Engineer: The target is a DUF3572 domain-containing protein from Hyphomicrobiales: MKGPRGMSPEAAEALAIQALSFLAEDSERLTRFFSVTGLDPAGIREASTAPGFLAGVLAYIASDEALATEFIAAASCSPDDIFRAHTALGGQPWEREIP

The starting antibody Fv, with each chain numbered sequentially, is: VH: EVQLQQSGAELVKPGSSVKISCKTSGDSITNALINWVKQSHGKSLEWIGNINPRYGFLRYNQKFKGKATLTVDKSSSTAYIQLNSLTSEDSAVYYCARRDTSDSFDSSSSKIYWGQGTTLTVSS VL: DIVMTQSPASLSASVGDTVTITCRASEFIGNKLTWYQQKQGGSPQLLVYAASNLADAVPSRFSGSGSGTQFSLKINRLQPEDFGTYYCQHLSNSSWAFGGGTKLEIK

Predicted complex (target, then binder):
């Protein structure tokens, strides 16, 4: 995963913000996000200031295949872009799955 | 069966920092929300905050922002609380408590697992 | 944030007595209310969940009631092992709020 093919921090941040907007645009998506992650509407502004928040949003999107497919279509990105953005934002080690 | 094992009692001087661990076994830590609770001697339980180990999301009670830092090491299935700038008012028993994340939107589930508690004494 | 107000703060009673502990939420919480018993030196132990359901192995002399903002824990025919401290708690995924506790002491 090292080397020049990583995503810039700025591009990764932009994609993560798109992912957050994607969740917020649909009330059912947003409700499920709060339920699964343990966040709530009252606390999300505060949570968004914590380190790793944007990486967490991407990890959530990636954890659900149907949701990830919808986001990829909406953002006109590739599945690999989600992974690259997550890594660039410091979101490890879920990439290191070993049989 | 899920179990939570906390690190041992701490006796520390004012102004120092301490890190308390909470190792979970019996199920993946990534299926949980890990909560931390403070109980000063003879007083009620106070919620400090929680962490979602799978996604890294954090919540803090406003009272404890800046005092407590919650982290997790998924590879060792261990959650941590770090307490900084310790004073005698930080002397308490600290508990970790695990609540499983659920497909249900109802949060009244009885699946809460408590650690044994870690006594912190801050004394000059 | 939701504030849980628990009363009384302490209570002296004799073995065999019936006692009632109350808990009030600052806003509507439905039935999302949990009761714990904590004996000296121990972790909180679940007694009642969802306001009125007894946890496994809890004696039937314990009962919880209430909904919305007002809740009660009743203990019939107190036994020596029932003395300790009792807490109510509003339980949600995003935050926890505890009552101030009720210390139940032997008279």
């Amino acid at each position: 995963m090292k080397g020049p093919r990583g995503m810039s921090p700025e591009a990764a941040e932009a994609l993560a913000i798109q992912a957050l907007s994607f969740l917020a645009e649909d009330s059912e998506r947003l409700t499920r996000f709060f339920s699964v992650t343990g966040l709530d509407p009252a606390g999300i502004r505060e949570a968004s200031t914590a380190p790793g928040f944007l990486a967490g949003v991407l990890a959530y999107i990636a954890s659900d295949e149907a949701l990830a497919t919808e986001f990829i279509a909406a953002a006109s990105c590739s599945p690999d872009d989600i992974f690259r953005a997550h890594t660039a934002l410091g979101g490890q080690p879920w990439e290191r799955e070993i049989p | 069966e899920v179990q939570l094992q906390q690190s041992g009692a701490e006796l520390v001087k004012p102004g120092s920092s301490v890190k308390i661990s909470c190792k979970t076994s019996g199920d993946s830590i990534t299926n949980a929300l890990i909560n931390w609770v403070k109980q000063s001697h003879g007083k009620s339980l106070e919620w400090i905050g929680n962490i979602n180990p799978r996604y890294g999301f954090l919540r803090y009670n406003q009272k404890f922002k800046g005092k407590a830092t919650l982290t997790v090491d998924k590879s060792s299935s261990t959650a941590y609380i770090q307490l900084n700038s310790l004073t005698s008012e930080d002397s308490a028993v600290y508990y970790c408590a695990r609540r499983d994340t659920s497909d249900s939107f109802d949060s009244s589930s009885s699946k809460i697992y408590w650690g044994q508690g870690t006594t912190l004494t801050v004394s000059s | 944030d939701i504030v849980m107000t628990q009363s009384p703060a302490s209570l002296s009673a004799s073995v065999g007595d019936t006692v009632t502990i109350t808990c009030r939420a600052s806003e509507f919480i439905g039935n999302k209310l949990t009761w714990y018993q904590q004996k000296q030196g121990g972790s909180p132990q679940l007694l009642v969940y969802a306001a009125s359901n007894l946890a496994d192995a809890v004696p039937s002399r314990f009962s919880g009631s209430g909904s919305g903002t007002q809740f009660s824990l009743k203990i019939n025919r107190l036994q020596p092992e029932d003395f300790g401290t009792y807490y109510c708690q509003h339980l949600s995924n995003s935050s926890w709020a505890f009552g101030g506790g009720t210390k139940l002491e032997i008279k």

Analyst: All structures and binding outcomes here are computed, and none has been checked by experiment.

Engineer: Heavy F57 packs against target F33, T37, L39, F53, G56 and V57. Is F57I predicted to strengthen or weaken binding?

Analyst: To weaken it greatly. No reliable pose emerges, suggesting that isoleucine cannot replace the broad ring in this mostly hydrophobic pocket.

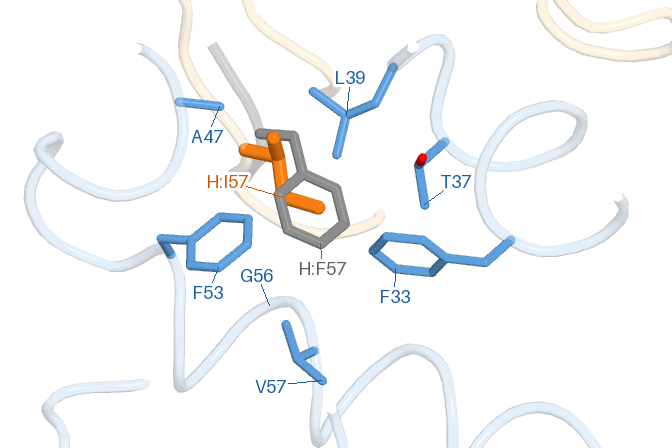
Heavy F57I by target F33, L39 and F53, with the old side chain gray, the new orange and the target blue. Only one of the repeated predictions is pictured each time, with dashes for its possible hydrogen bonds; a bond that most other predictions lack is treated as absent in the text.

Engineer: Heavy L58 grazes target L39, A47 and A50, while light S92 has no steady contact. What would you expect from heavy L58I with light S92H?

Analyst: Probably stronger binding, so this candidate becomes the incumbent. Neither new residue holds a contact, but heavy R99 and light S94 gain hydrogen bonds to the backbone of target S35 and G38, respectively. The benefit may be indirect, and neither mutation can be credited alone.

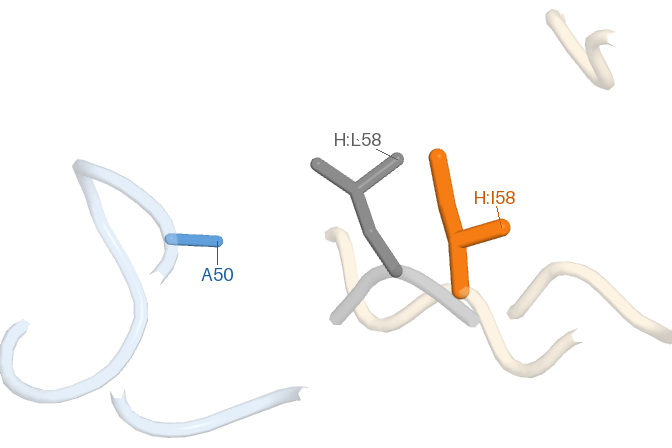
Heavy L58I near target A50.

Engineer: Heavy F105 now rests on target E28 and R32, and heavy D106 has no steady partner. Where does F105I with D106F stand?

Analyst: Level with the incumbent in predicted binding, so neither is kept. Heavy I105 packs on target S35 and bonds to it through its own backbone, while heavy F106 meets target T31. These contacts may simply offset those lost.

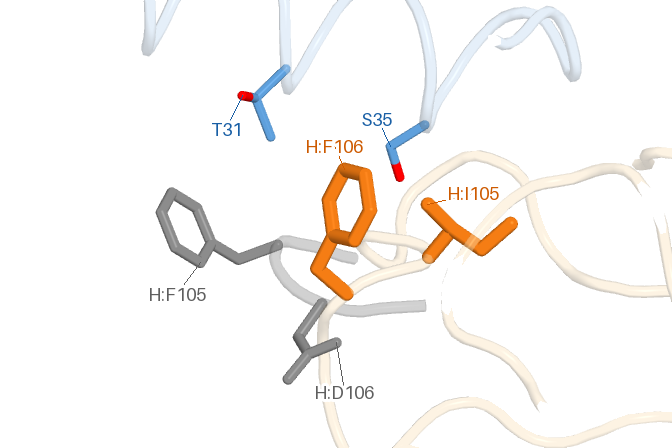
Heavy F105I and D106F by target T31 and S35, with the old binder overlaid on the new pose.

Engineer: Heavy N50 hydrogen-bonds to the target G38 backbone. Does heavy N50Q, with F105A removing that ring, affect binding?

Analyst: It seems to: predicted binding weakens. Heavy Q50 keeps the bond, but A105 only brushes target S35. Heavy R59's salt bridge switches from target D40 to E46, and heavy K65 loses its own to E46. Either mutation could be responsible.

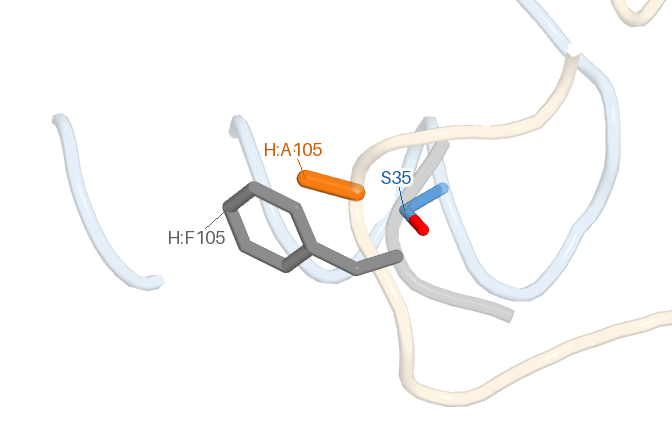
Heavy F105A near target S35, with the old binder overlaid on the new pose.

Engineer: Heavy R59 forms a salt bridge with target D40 and touches G43, while heavy S102 has no steady contact. Is R59G with S102Y predicted to strengthen or weaken binding?

Analyst: To strengthen it, and both carry forward. Neither new residue holds a contact, and heavy R99 loses its bond to target S35. The contacts don't explain the gain, though the salt bridge appears dispensable.

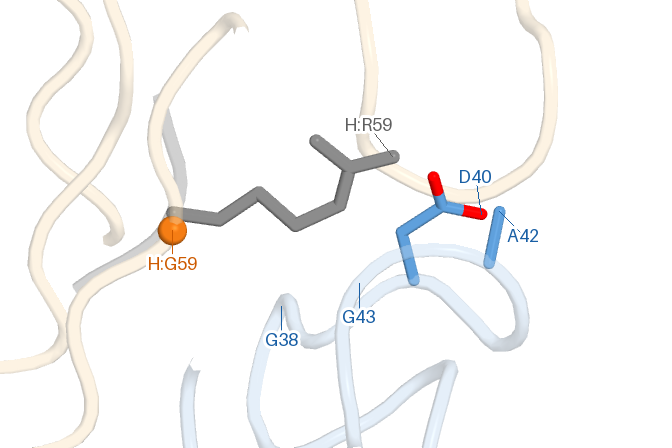
Heavy R59G near target D40 and G43.

Engineer: Heavy T101 now only skims target V36. What would you expect from T101L?

Analyst: Probably weaker binding. Leucine merely grazes target V36, T37 and G38, while heavy N50 and N52 lose their bonds to the backbone of target G38 and V36. The extra bulk may disturb that polar network.

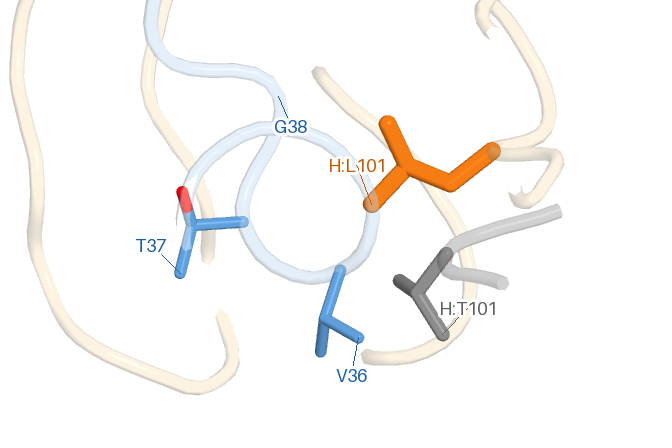
Heavy T101L beside target V36, T37 and G38.

Engineer: Heavy Y55 lies against target A59, Y60 and S63, hydrogen-bonding to S63. Where does Y55F stand?

Analyst: Ahead in predicted binding, making it the incumbent. The ring keeps its packing, and heavy R99 regains its bond to target S35. The hydroxyl's bond may not have repaid the cost of shedding water.

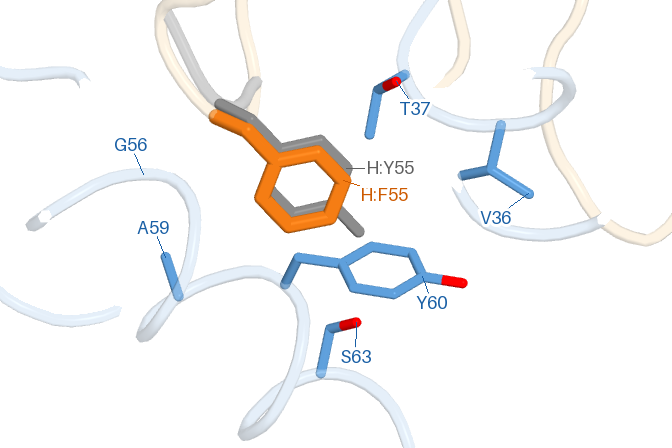
Heavy Y55F against target A59, Y60 and S63.

Engineer: Heavy N52 bonds to the backbone of target V36 and T37 and packs on T37. Does N52Q affect binding?

Analyst: It seems to: predicted binding falls sharply. Glutamine still touches target T37, but the bonds disappear, the pose shifts, and heavy N50 and F57 lose contacts. The same amide on a longer arm probably overshoots its partners.

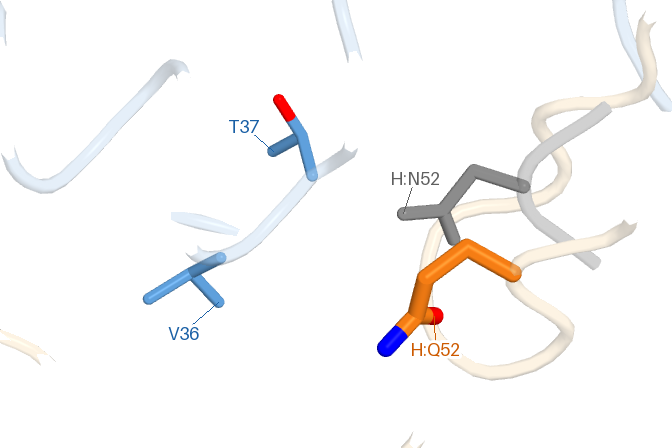
Heavy N52Q beside target V36 and T37.

Engineer: Heavy F55 covers target A59, Y60 and S63, and heavy F105 now leans on target R32. Is F55I with F105Y predicted to strengthen or weaken binding?

Analyst: To weaken it greatly. Heavy I55 trades target S63 for T37, and heavy Y105 bonds to target E28. The pose shifts, breaking bonds from heavy N50 and N52. Losing the flat ring at heavy 55 is a plausible cause, but it isn't isolated.

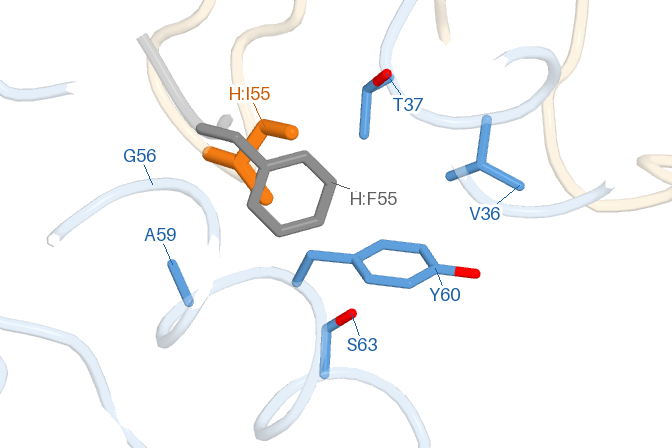
Heavy F55I near target T37, A59 and Y60.

Engineer: Light S94 packs on target G38, and its backbone bonds to target D40. What would you expect from S94R?

Analyst: Probably much weaker binding. Arginine lies along target L39, D40 and P41 without forming a salt bridge, and light S94 and S95 both lose their backbone bonds to D40. It likely unsettles a closely fitted loop.

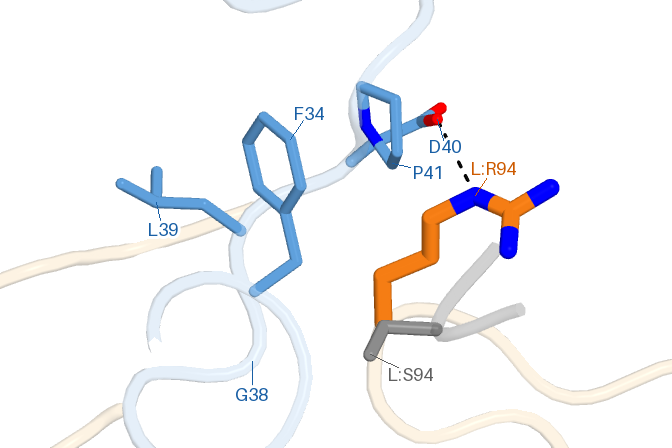
Light S94R by target L39, D40 and P41.

Engineer: Where does heavy F57Y with light S94A stand, changing both the pocket ring and the serine by target G38 and D40?

Analyst: Far behind the incumbent in predicted binding. Heavy Y57 bonds to the backbone of target F53 and V57 but stops packing on F33 and V57. Light A94 keeps target G38, while the loop's backbone bonds to D40 vanish. Both changes could contribute.

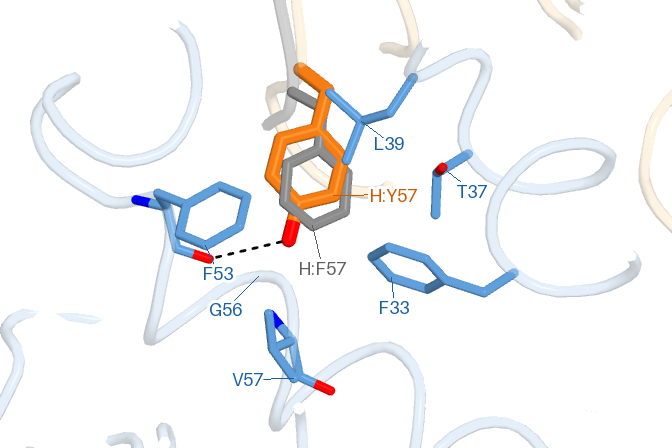
Heavy F57Y among target F33, L39, F53 and V57.

Engineer: Heavy F105 touches target R32, and light N93 touches target D40. Does heavy F105N with light N93E affect binding?

Analyst: It seems to: predicted binding weakens. Heavy N105 hardly reaches target R32 and S35, and light E93 puts a negative charge beside target D40. Lost packing, repulsion or both could explain it.

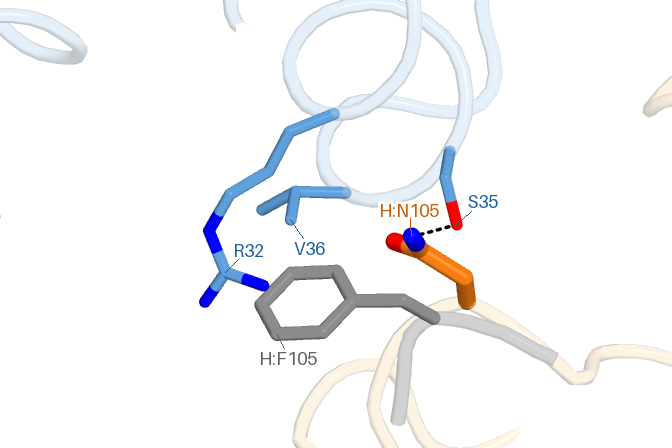
Heavy F105N near target R32 and S35.

Engineer: Returning to the pocket ring and the serine by target D40, is heavy F57N with light S94T predicted to strengthen or weaken binding?

Analyst: To weaken it greatly, with a different pose. Heavy N57 bonds to the backbone of target T37 and G38 and packs only on L39, while light T94 keeps G38 but loses D40. A small polar residue probably leaves the pocket unfilled, though threonine may share the blame.

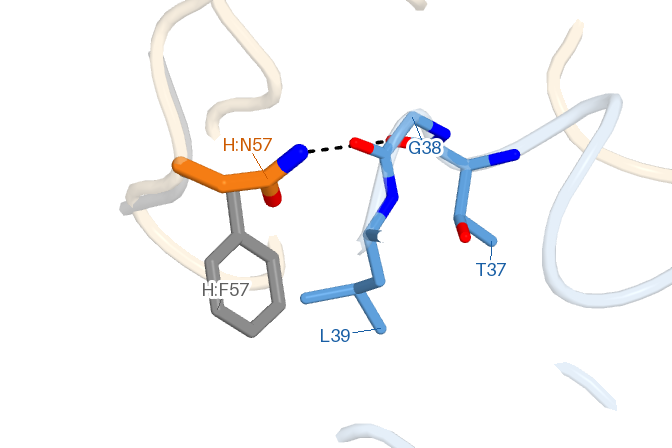
Heavy F57N by target T37, G38 and L39, with the old binder overlaid on the new pose.

Engineer: What would you expect from light S94A alone, at that contact with target G38 and D40?

Analyst: Probably weaker binding. Alanine keeps target G38 but loses the backbone bond to D40, and light N93 loses its packing there. Serine may help position the loop. This drop is smaller than with heavy F57Y included, suggesting that tyrosine carries its own cost.

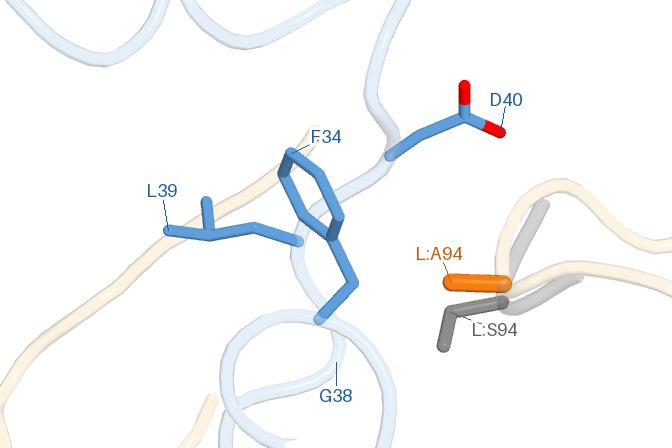
Light S94A beside target G38 and D40.

Engineer: Where does heavy F55L with light S94F stand, replacing the ring on target A59, Y60 and S63 and the serine by D40?

Analyst: Far behind in predicted binding. Heavy L55 trades target S63 for T37, and light F94 spreads over target S35 through G38. The pose shifts, and heavy N50 and N52 lose backbone partners. Either mutation might displace the antibody.

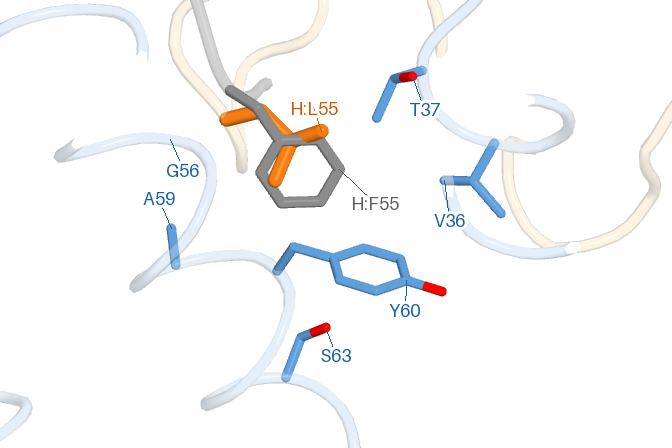
Heavy F55L near target T37, A59 and Y60.

Engineer: Which design comes out best?

Analyst: The one carrying heavy Y55F, L58I, R59G and S102Y with light S92H. It has a confidently modelled interface and is predicted to bind far better than the start: VH: EVQLQQSGAELVKPGSSVKISCKTSGDSITNALINWVKQSHGKSLEWIGNINPRFGFIGYNQKFKGKATLTVDKSSSTAYIQLNSLTSEDSAVYYCARRDTYDSFDSSSSKIYWGQGTTLTVSS VL: DIVMTQSPASLSASVGDTVTITCRASEFIGNKLTWYQQKQGGSPQLLVYAASNLADAVPSRFSGSGSGTQFSLKINRLQPEDFGTYYCQHLHNSSWAFGGGTKLEIK

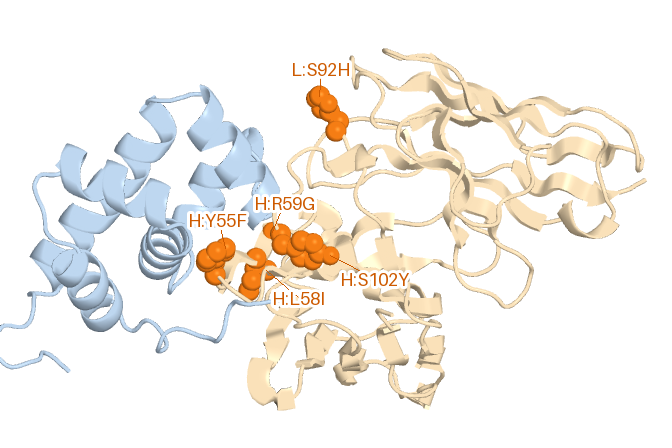
The final complex, with the target pale blue, the binder pale orange and the changed side chains as orange spheres.

Engineer: What does this target want from a binder?

Analyst: The predictions favor phenylalanine at heavy 57, in the pocket around target F33, L39 and F53, and at heavy 55, against target A59, Y60 and S63. They favor short amides at heavy 52 and, less certainly, heavy 50, bonding to the target backbone from V36 to G38. Serine at light 94 appears to hold its loop against target D40. Heavy K65 and R99 add bonds to target E46 and S35, though neither was varied. Heavy 105 looks more tolerant, but candidates with small residues there fell behind.

The predictions argue against replacing those phenylalanines, lengthening heavy N52, putting leucine at heavy 101, changing light S94 and, tentatively, placing an acid beside target D40. Close fit seems to matter more here than extra hydrogen bonds or charge pairs.